Engineer: The target is YbgC, an acyl-CoA thioester hydrolase from Rhodobacterales. The site is a stretch of beta strands with adjoining loops and helix, and the binder is a nanobody, numbered sequentially rather than by an antibody scheme.

Target sequence: MGFRVTVYYEDTDMGGIVYHANYLKYIERARSHWVRTLGIDQVALRDEGTVFAVRRVEAEFLASARLDDVLDVTTALVDASGVRVRLEQVVQRGGQALFRAQVELVAIDWRSGAVRRMPAALRALKEPRD

Starting binder: QVQLVESGGGLVQPGGSLRLSCAASGFTFIISSMNWVRQPPGKGLEWVSGILGNDALKTYADSVEGRFTIIRDNDKKMVYLQMTSLKTEDTAVYYCAKDLIIIRGPSGSEILFGSEGQGTQVTVSS

Folding the sequences together gives this model.
């Protein structure tokens, strides 16, 4: 199940297509939603001193999105360790991939900058399904 | 407003050393990924090194590993790149960048975002 985004005029450039940076905003919103579906309360984590920081984004622009397109953003775990998680996020229109990214997250103490162990709910995702 | 100001570039002979500096302001420095990228003459941007956290997560491009060291000072909001054993192929404009975003084009080109300053020129020649 993806995260739905409708393209509005403010997302587009002079040529009527979505400006590149807005794909990053779309996937950020999808990540925030995805984390909530795992039962993770980011406000509670921040109050304890922990935030997620993006270490790296590797992205590909595959095709353009335009005004009034309805997009689905999928988020899937690629890899996880005790300190980092790598996600694949895909922005699609009707099943056609428009933008694909690999996103690496790290849990950070927002006061000291120290690396923290990834929350258990995210670490548990790498366990075998069967 | 994010501001990144690079300095410390110059002309140096092969085998020499330089230390680049980046002064940061306008964002929450301590939780930001900080990177060095470079643009060699007539070429696109090339990622050099990155750091996240208080020195815990340092990474380097293969071409500079063992020769360059990225350093972060959270109190001064500074990032440094200590360069040693410099080669002529290290000649480039060096940029400090907040966050690392790599964009691959249809032709396989690599594009990085996050550079905000004018950069600092490093020239390695005999």
């Amino acid at each position: 199940m993806g995260f739905r985004v409708t393209v509005y005029y403010e997302d587009t450039d002079m040529g009527g297509i979505v400006y590149h940076a807005n794909y990053l905003k779309y996937i950020e919103r999808a990540r925030s939603h995805w984390v909530r579906t795992l039962g993770i309360d980011q406000v509670a984590l921040r109050d304890e001193g922990t935030v997620f920081a993006v270490r790296r984004v590797e992205a590909e622009f595959l095709a353009s999105a335009r005004l009034d397109d309805v997009l689905d953003v999928t988020t899937a775990l690629v890899d996880a360790s005790g300190v980092r998680v790598r996600l694949e996020q895909v922005v699609q229109r009707g099943g056609q991939a428009l933008f694909r990214a690999q996103v690496e997250l790290v849990a950070i103490d927002w006061r000291s900058g120290a690396v923290r162990r990834m929350p258990a709910a995210l670490r548990a995702l790498k366990e075998p399904r069967d | 407003q994010v501001q990144l100001v690079e300095s410390g570039g110059g002309l140096v002979q092969p085998g020499g050393s330089l230390r680049l500096s980046c002064a940061a302001s306008g964002f929450t420095f301590i939780i930001s990924s900080m990177n060095w990228v470079r643009q060699p003459p007539g070429k696109g941007l090339e990622w050099v090194s990155g750091i996240l956290g208080n020195d815990a997560l340092k990474t380097y491009a293969d071409s500079v590993e063992g020769r360059f060291t990225i350093i972060r000072d959270n109190d001064k909001k500074m990032v440094y790149l200590q360069m040693t054993s410099l080669k002529t192929e290290d000649t480039a404009v060096y940029y400090c960048a907040k966050d690392l975003i790599i964009i691959r084009g249809p032709s396989g080109s690599e594009i990085l975002f996050g550079s905000e300053g004018q950069g600092t020129q490093v020239t390695v020649s005999s």

Analyst: The structures and the effects on binding are all predictions, not measurements, and may be mistaken.

Engineer: Binder L52 rests against target A53, R55 and V106. What does L52Y do?

Analyst: The mutant ranks far worse and has no reliable bound position. The ring is probably too bulky for this space.

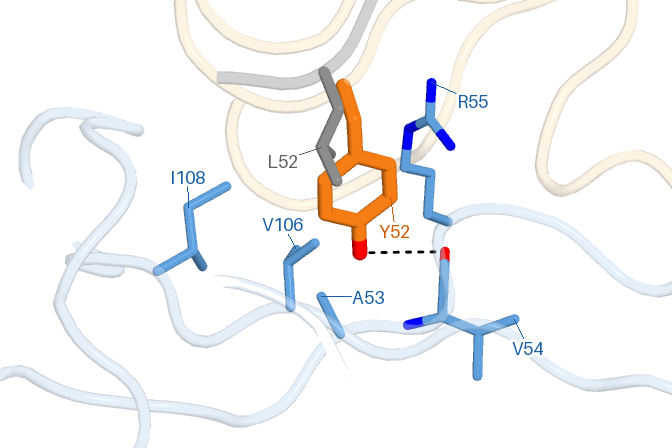
L52Y near target A53, R55 and V106, with the old side chain gray, the new one orange and target residues blue. In every panel, a dashed line is a polar contact in that particular model; the text follows the consensus of the predictions, so the two can differ.

Engineer: Binder S33 hydrogen-bonds to the backbone of target R55. What about S33A?

Analyst: Predicted affinity is about the same, so S33 stays. Alanine trades the bond for packing against R55, which suggests the hydroxyl is dispensable.

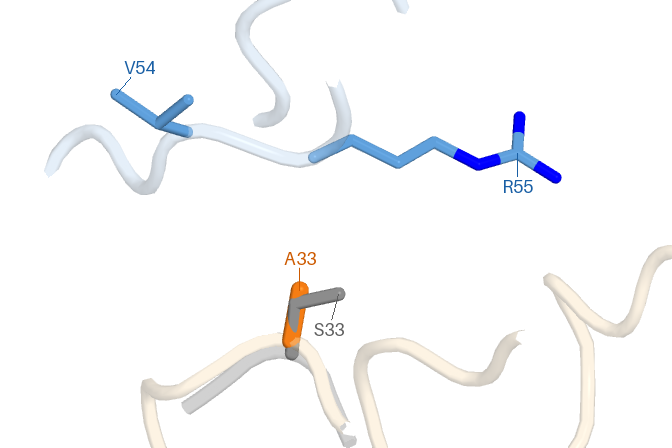
S33A beside target V54 and R55.

Engineer: And L52I, at the leucine touching target A53, R55 and V106?

Analyst: It ranks about level and is not kept. Isoleucine holds A53 and R55 but loses V106; a similarly sized hydrophobic side chain seems acceptable.

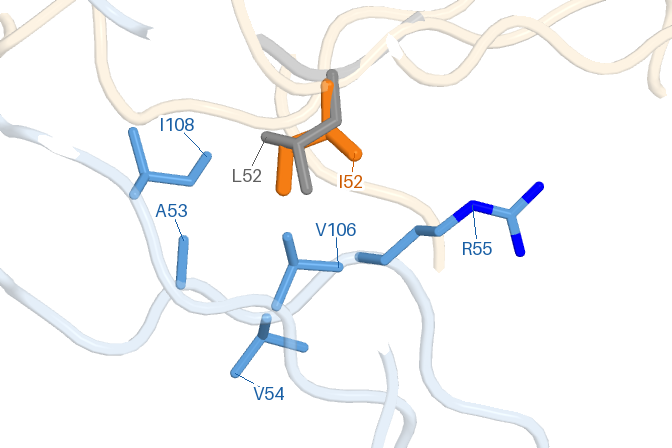
L52I with target A53, R55 and V106.

Engineer: What if S33Q replaces the serine bonded to target R55's backbone?

Analyst: The modelled interface improves, and this becomes the working design. Glutamine packs against R55 without that bond. So does alanine, so the contacts alone don't explain the gain, though the longer side chain may fit more closely.

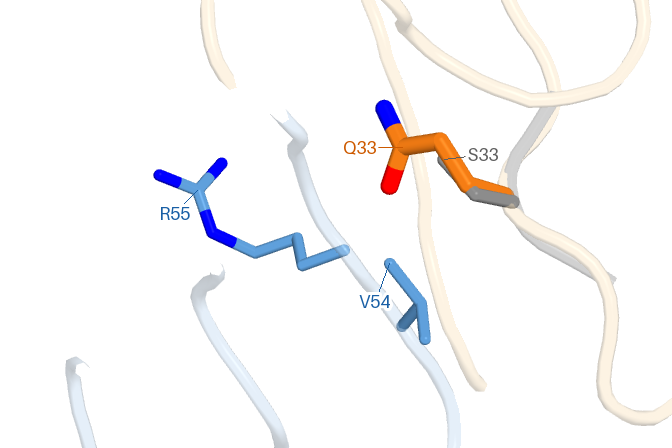
S33Q beside target V54 and R55.

Engineer: Binder I30 lies against the target loop at S112 and G113. How does I30F fare?

Analyst: Predicted affinity is much lower than the working design's. The ring contacts target I108 and W110 instead, while binder I31 loses W110. It may be displacing its neighbour.

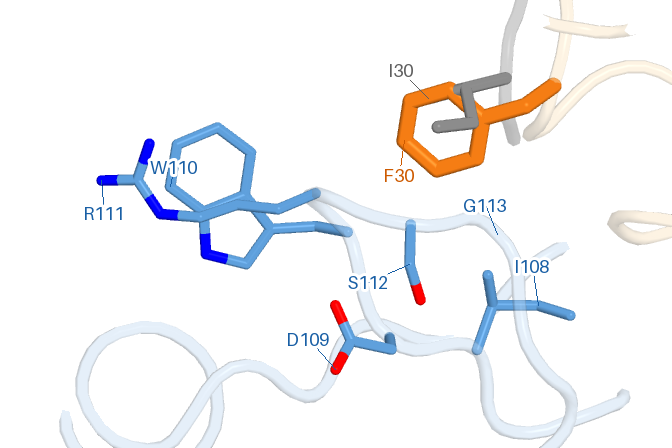
I30F with target residues I108 through G113.

Engineer: Binder F113 has no consistent contact with the target. Does F113I matter?

Analyst: The ranking is essentially unchanged, and F113 stays. Isoleucine finds no lasting partner either. Elsewhere, binder L52 gains target I108, binder L100 loses target R56 and V57, and binder R104 moves away from the like-charged target R56. These shifts may offset one another.

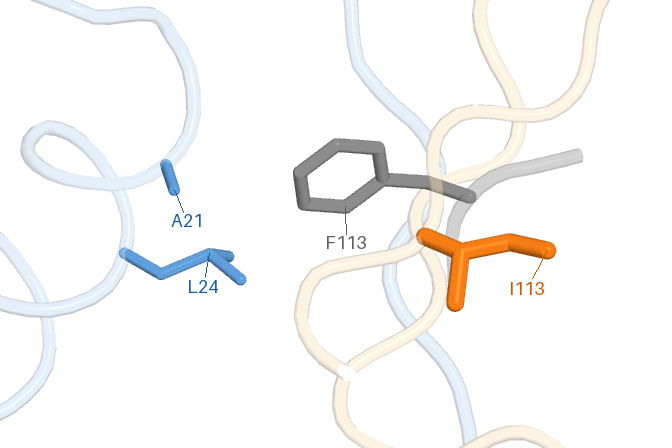
F113I with target A21 and L24.

Engineer: Binder G105 also lacks a regular partner. What happens with G105Y?

Analyst: Predicted affinity is higher, and the mutation joins S33Q in the working design. Tyrosine hydrogen-bonds to target H20 and packs against H20 and F61. Binder R104 gains a backbone bond to F61 and no longer sits close to target R56, although binder I103 loses F61. The ring probably covers surface that glycine cannot reach.

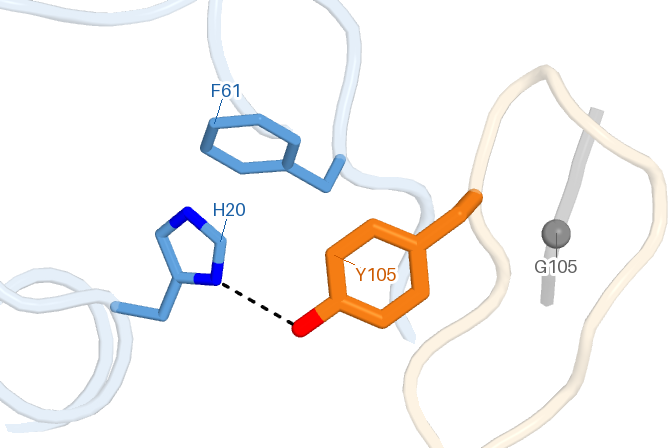
G105Y with target H20 and F61.

Engineer: Binder I102 pairs its backbone with target V57 and A59 and leans on E58. What about I102M?

Analyst: The modelled interface deteriorates sharply. The backbone bonds survive, but the E58 contact goes. Beta-branched isoleucine may support both the strand shape and the packing better than flexible methionine.

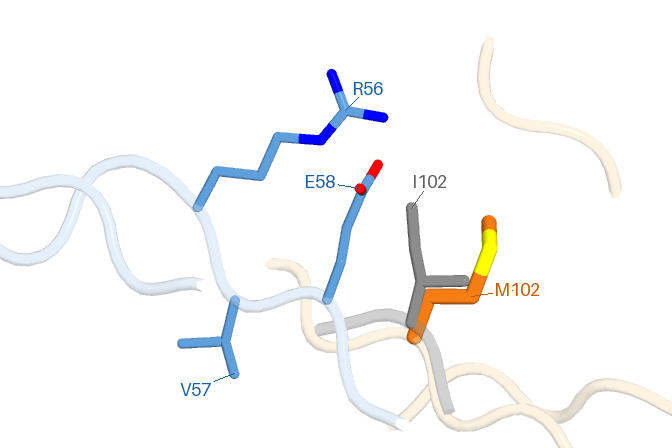
I102M alongside target R56, V57 and E58.

Engineer: Binder R104 forms a salt bridge with target E58 and backbone bonds with A59 and F61. How does R104Y compare?

Analyst: It ranks far worse, with no dependable docking. Tyrosine cannot supply the positive charge opposite E58, which is a likely cause.

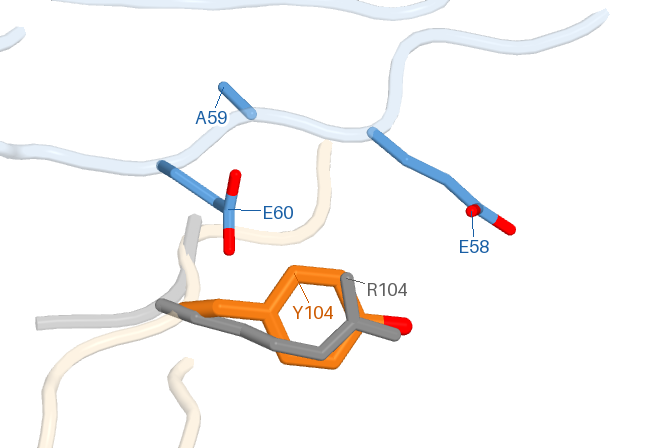
R104Y alongside target E58, A59 and E60.

Engineer: Binder P106 only grazes target F61 and L62. What does P106Y bring?

Analyst: Much lower predicted affinity, and an uncertain placement of the binder. Such light contacts don't explain that; proline may hold the loop in shape, or tyrosine may not fit.

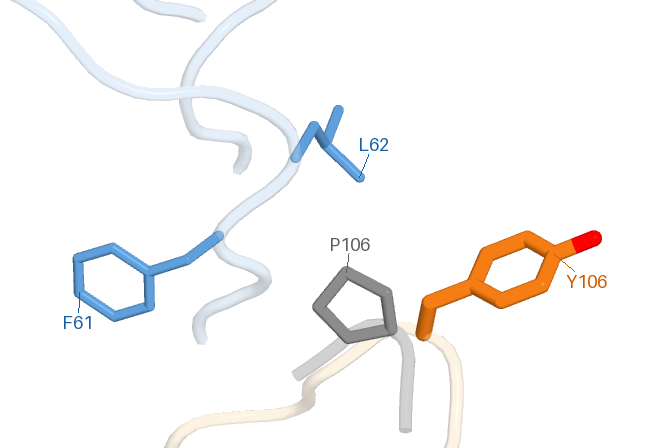
P106Y near target F61 and L62.

Engineer: Binder L100 touches target R56 and pairs its backbone with V57. And L100D?

Analyst: This mutant ranks far worse, and no convincing complex emerges. Although aspartate could in principle pair with arginine, the position seems to need leucine's nonpolar packing. Aspartate also tends to suit strands poorly.

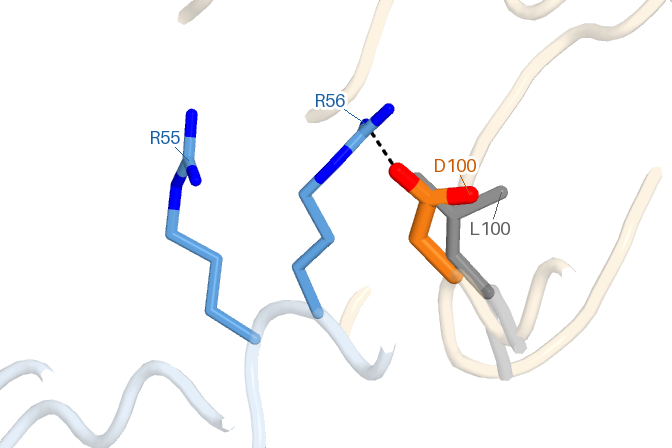
L100D near target R55 and R56.

Engineer: Back at binder L52, against target A53, R55 and V106, what does L52Q do?

Analyst: Predicted affinity is far lower, and the binding arrangement is unresolved. Taken with tyrosine and isoleucine, polar glutamine suggests that both moderate size and hydrophobicity matter here.

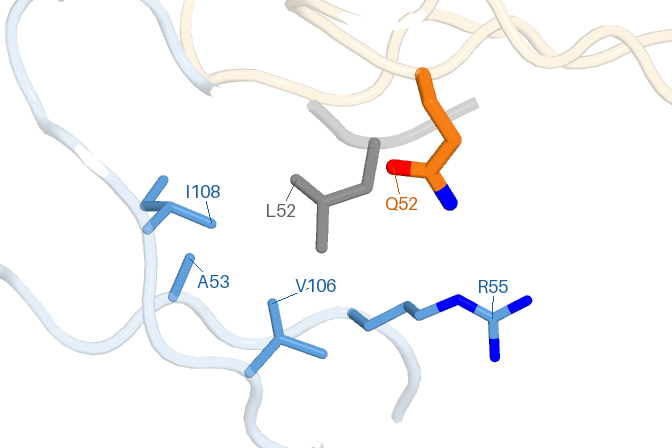
L52Q with target A53, R55 and V106.

Engineer: Binder L57 sits against target V106 and V115. How about L57I?

Analyst: The modelled interface deteriorates. Isoleucine keeps both contacts and adds target R84. Binder I103 regains target F61, but binder R104 loses its backbone bond there, and binder F113 loses a contact it makes with target A21 in the working design. The different branching may shift how the binder sits.

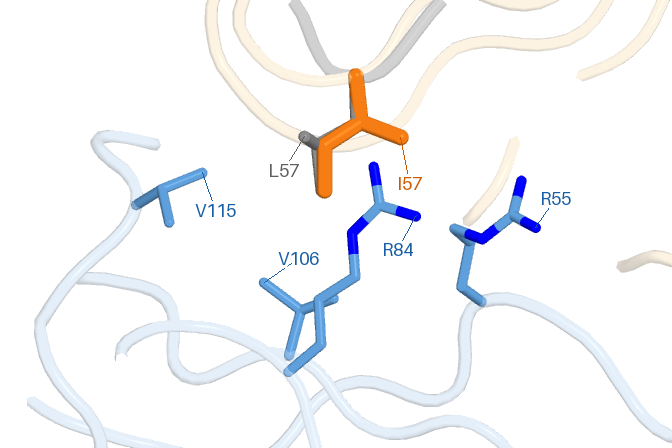
L57I with target R84, V106 and V115.

Engineer: Binder Y105 contacts target H20 and F61, with a hydrogen bond to H20. What follows from Y105F?

Analyst: It ranks worse. The ring still meets both residues, but the hydrogen bond is gone, so the hydroxyl appears to contribute.

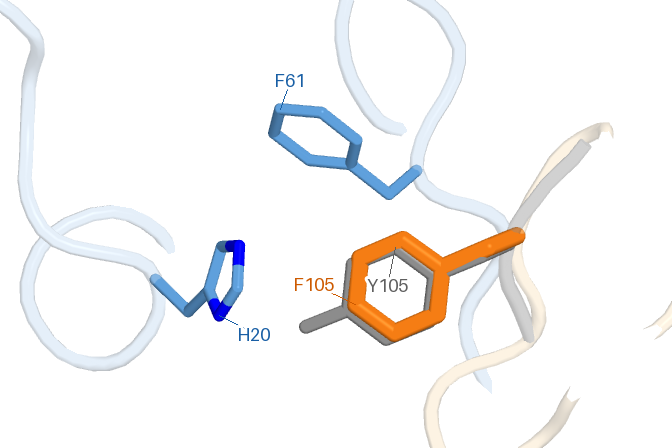
Y105F with target H20 and F61.

Engineer: Binder G53 just brushes target I108 and G113. What is the effect of G53Q?

Analyst: Predicted affinity is much lower, with no trustworthy bound structure. There may be no room for a side chain, or the loop may need glycine's flexibility.

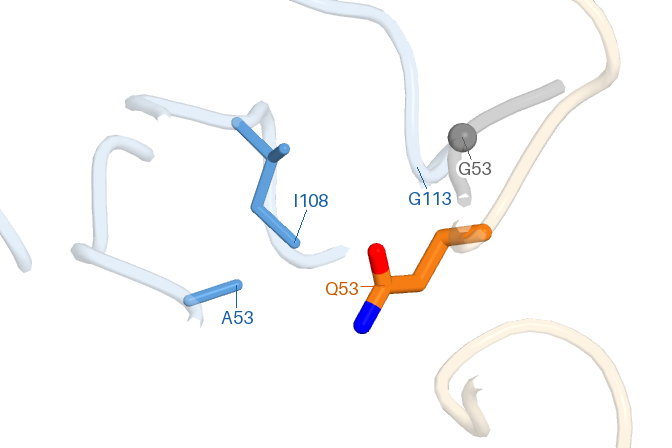
G53Q near target A53, I108 and G113.

Engineer: Which design comes out best overall?

Analyst: S33Q/G105Y, which ranks far better than the start and has a confidently predicted interface.

Its sequence: QVQLVESGGGLVQPGGSLRLSCAASGFTFIISQMNWVRQPPGKGLEWVSGILGNDALKTYADSVEGRFTIIRDNDKKMVYLQMTSLKTEDTAVYYCAKDLIIIRYPSGSEILFGSEGQGTQVTVSS

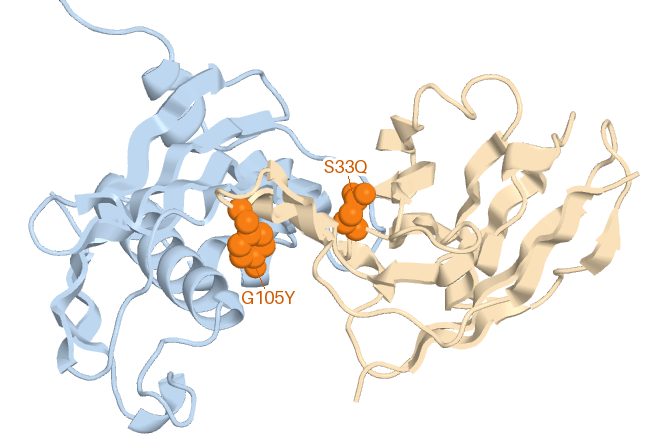
The whole final complex, with the target pale blue, the binder pale orange and the S33Q/G105Y side chains as orange spheres.

Engineer: So what does this target want from a binder?

Analyst: The predictions favor a binder strand whose backbone pairs with target V57, A59 and F61. Along it, they prefer nonpolar L100 against target R56, and branched I102 and positive R104 at target E58. Binder Y105 then offers both a ring and a hydroxyl to target H20, while also covering F61.

Nearby, they favor glutamine at binder position 33 against target R55, a medium aliphatic side chain at binder 52, and leucine at binder 57 against target V106 and V115. Binder I30, I31 and N54 hold the target loop from W110 to A114, and binder I101 meets target L24 and V57, though of these four only I30 is varied.

They argue against aromatic bulk at binder positions 30 and 52, polar replacements for L52 or L100, removing the charge of R104, and larger residues in place of G53 or P106.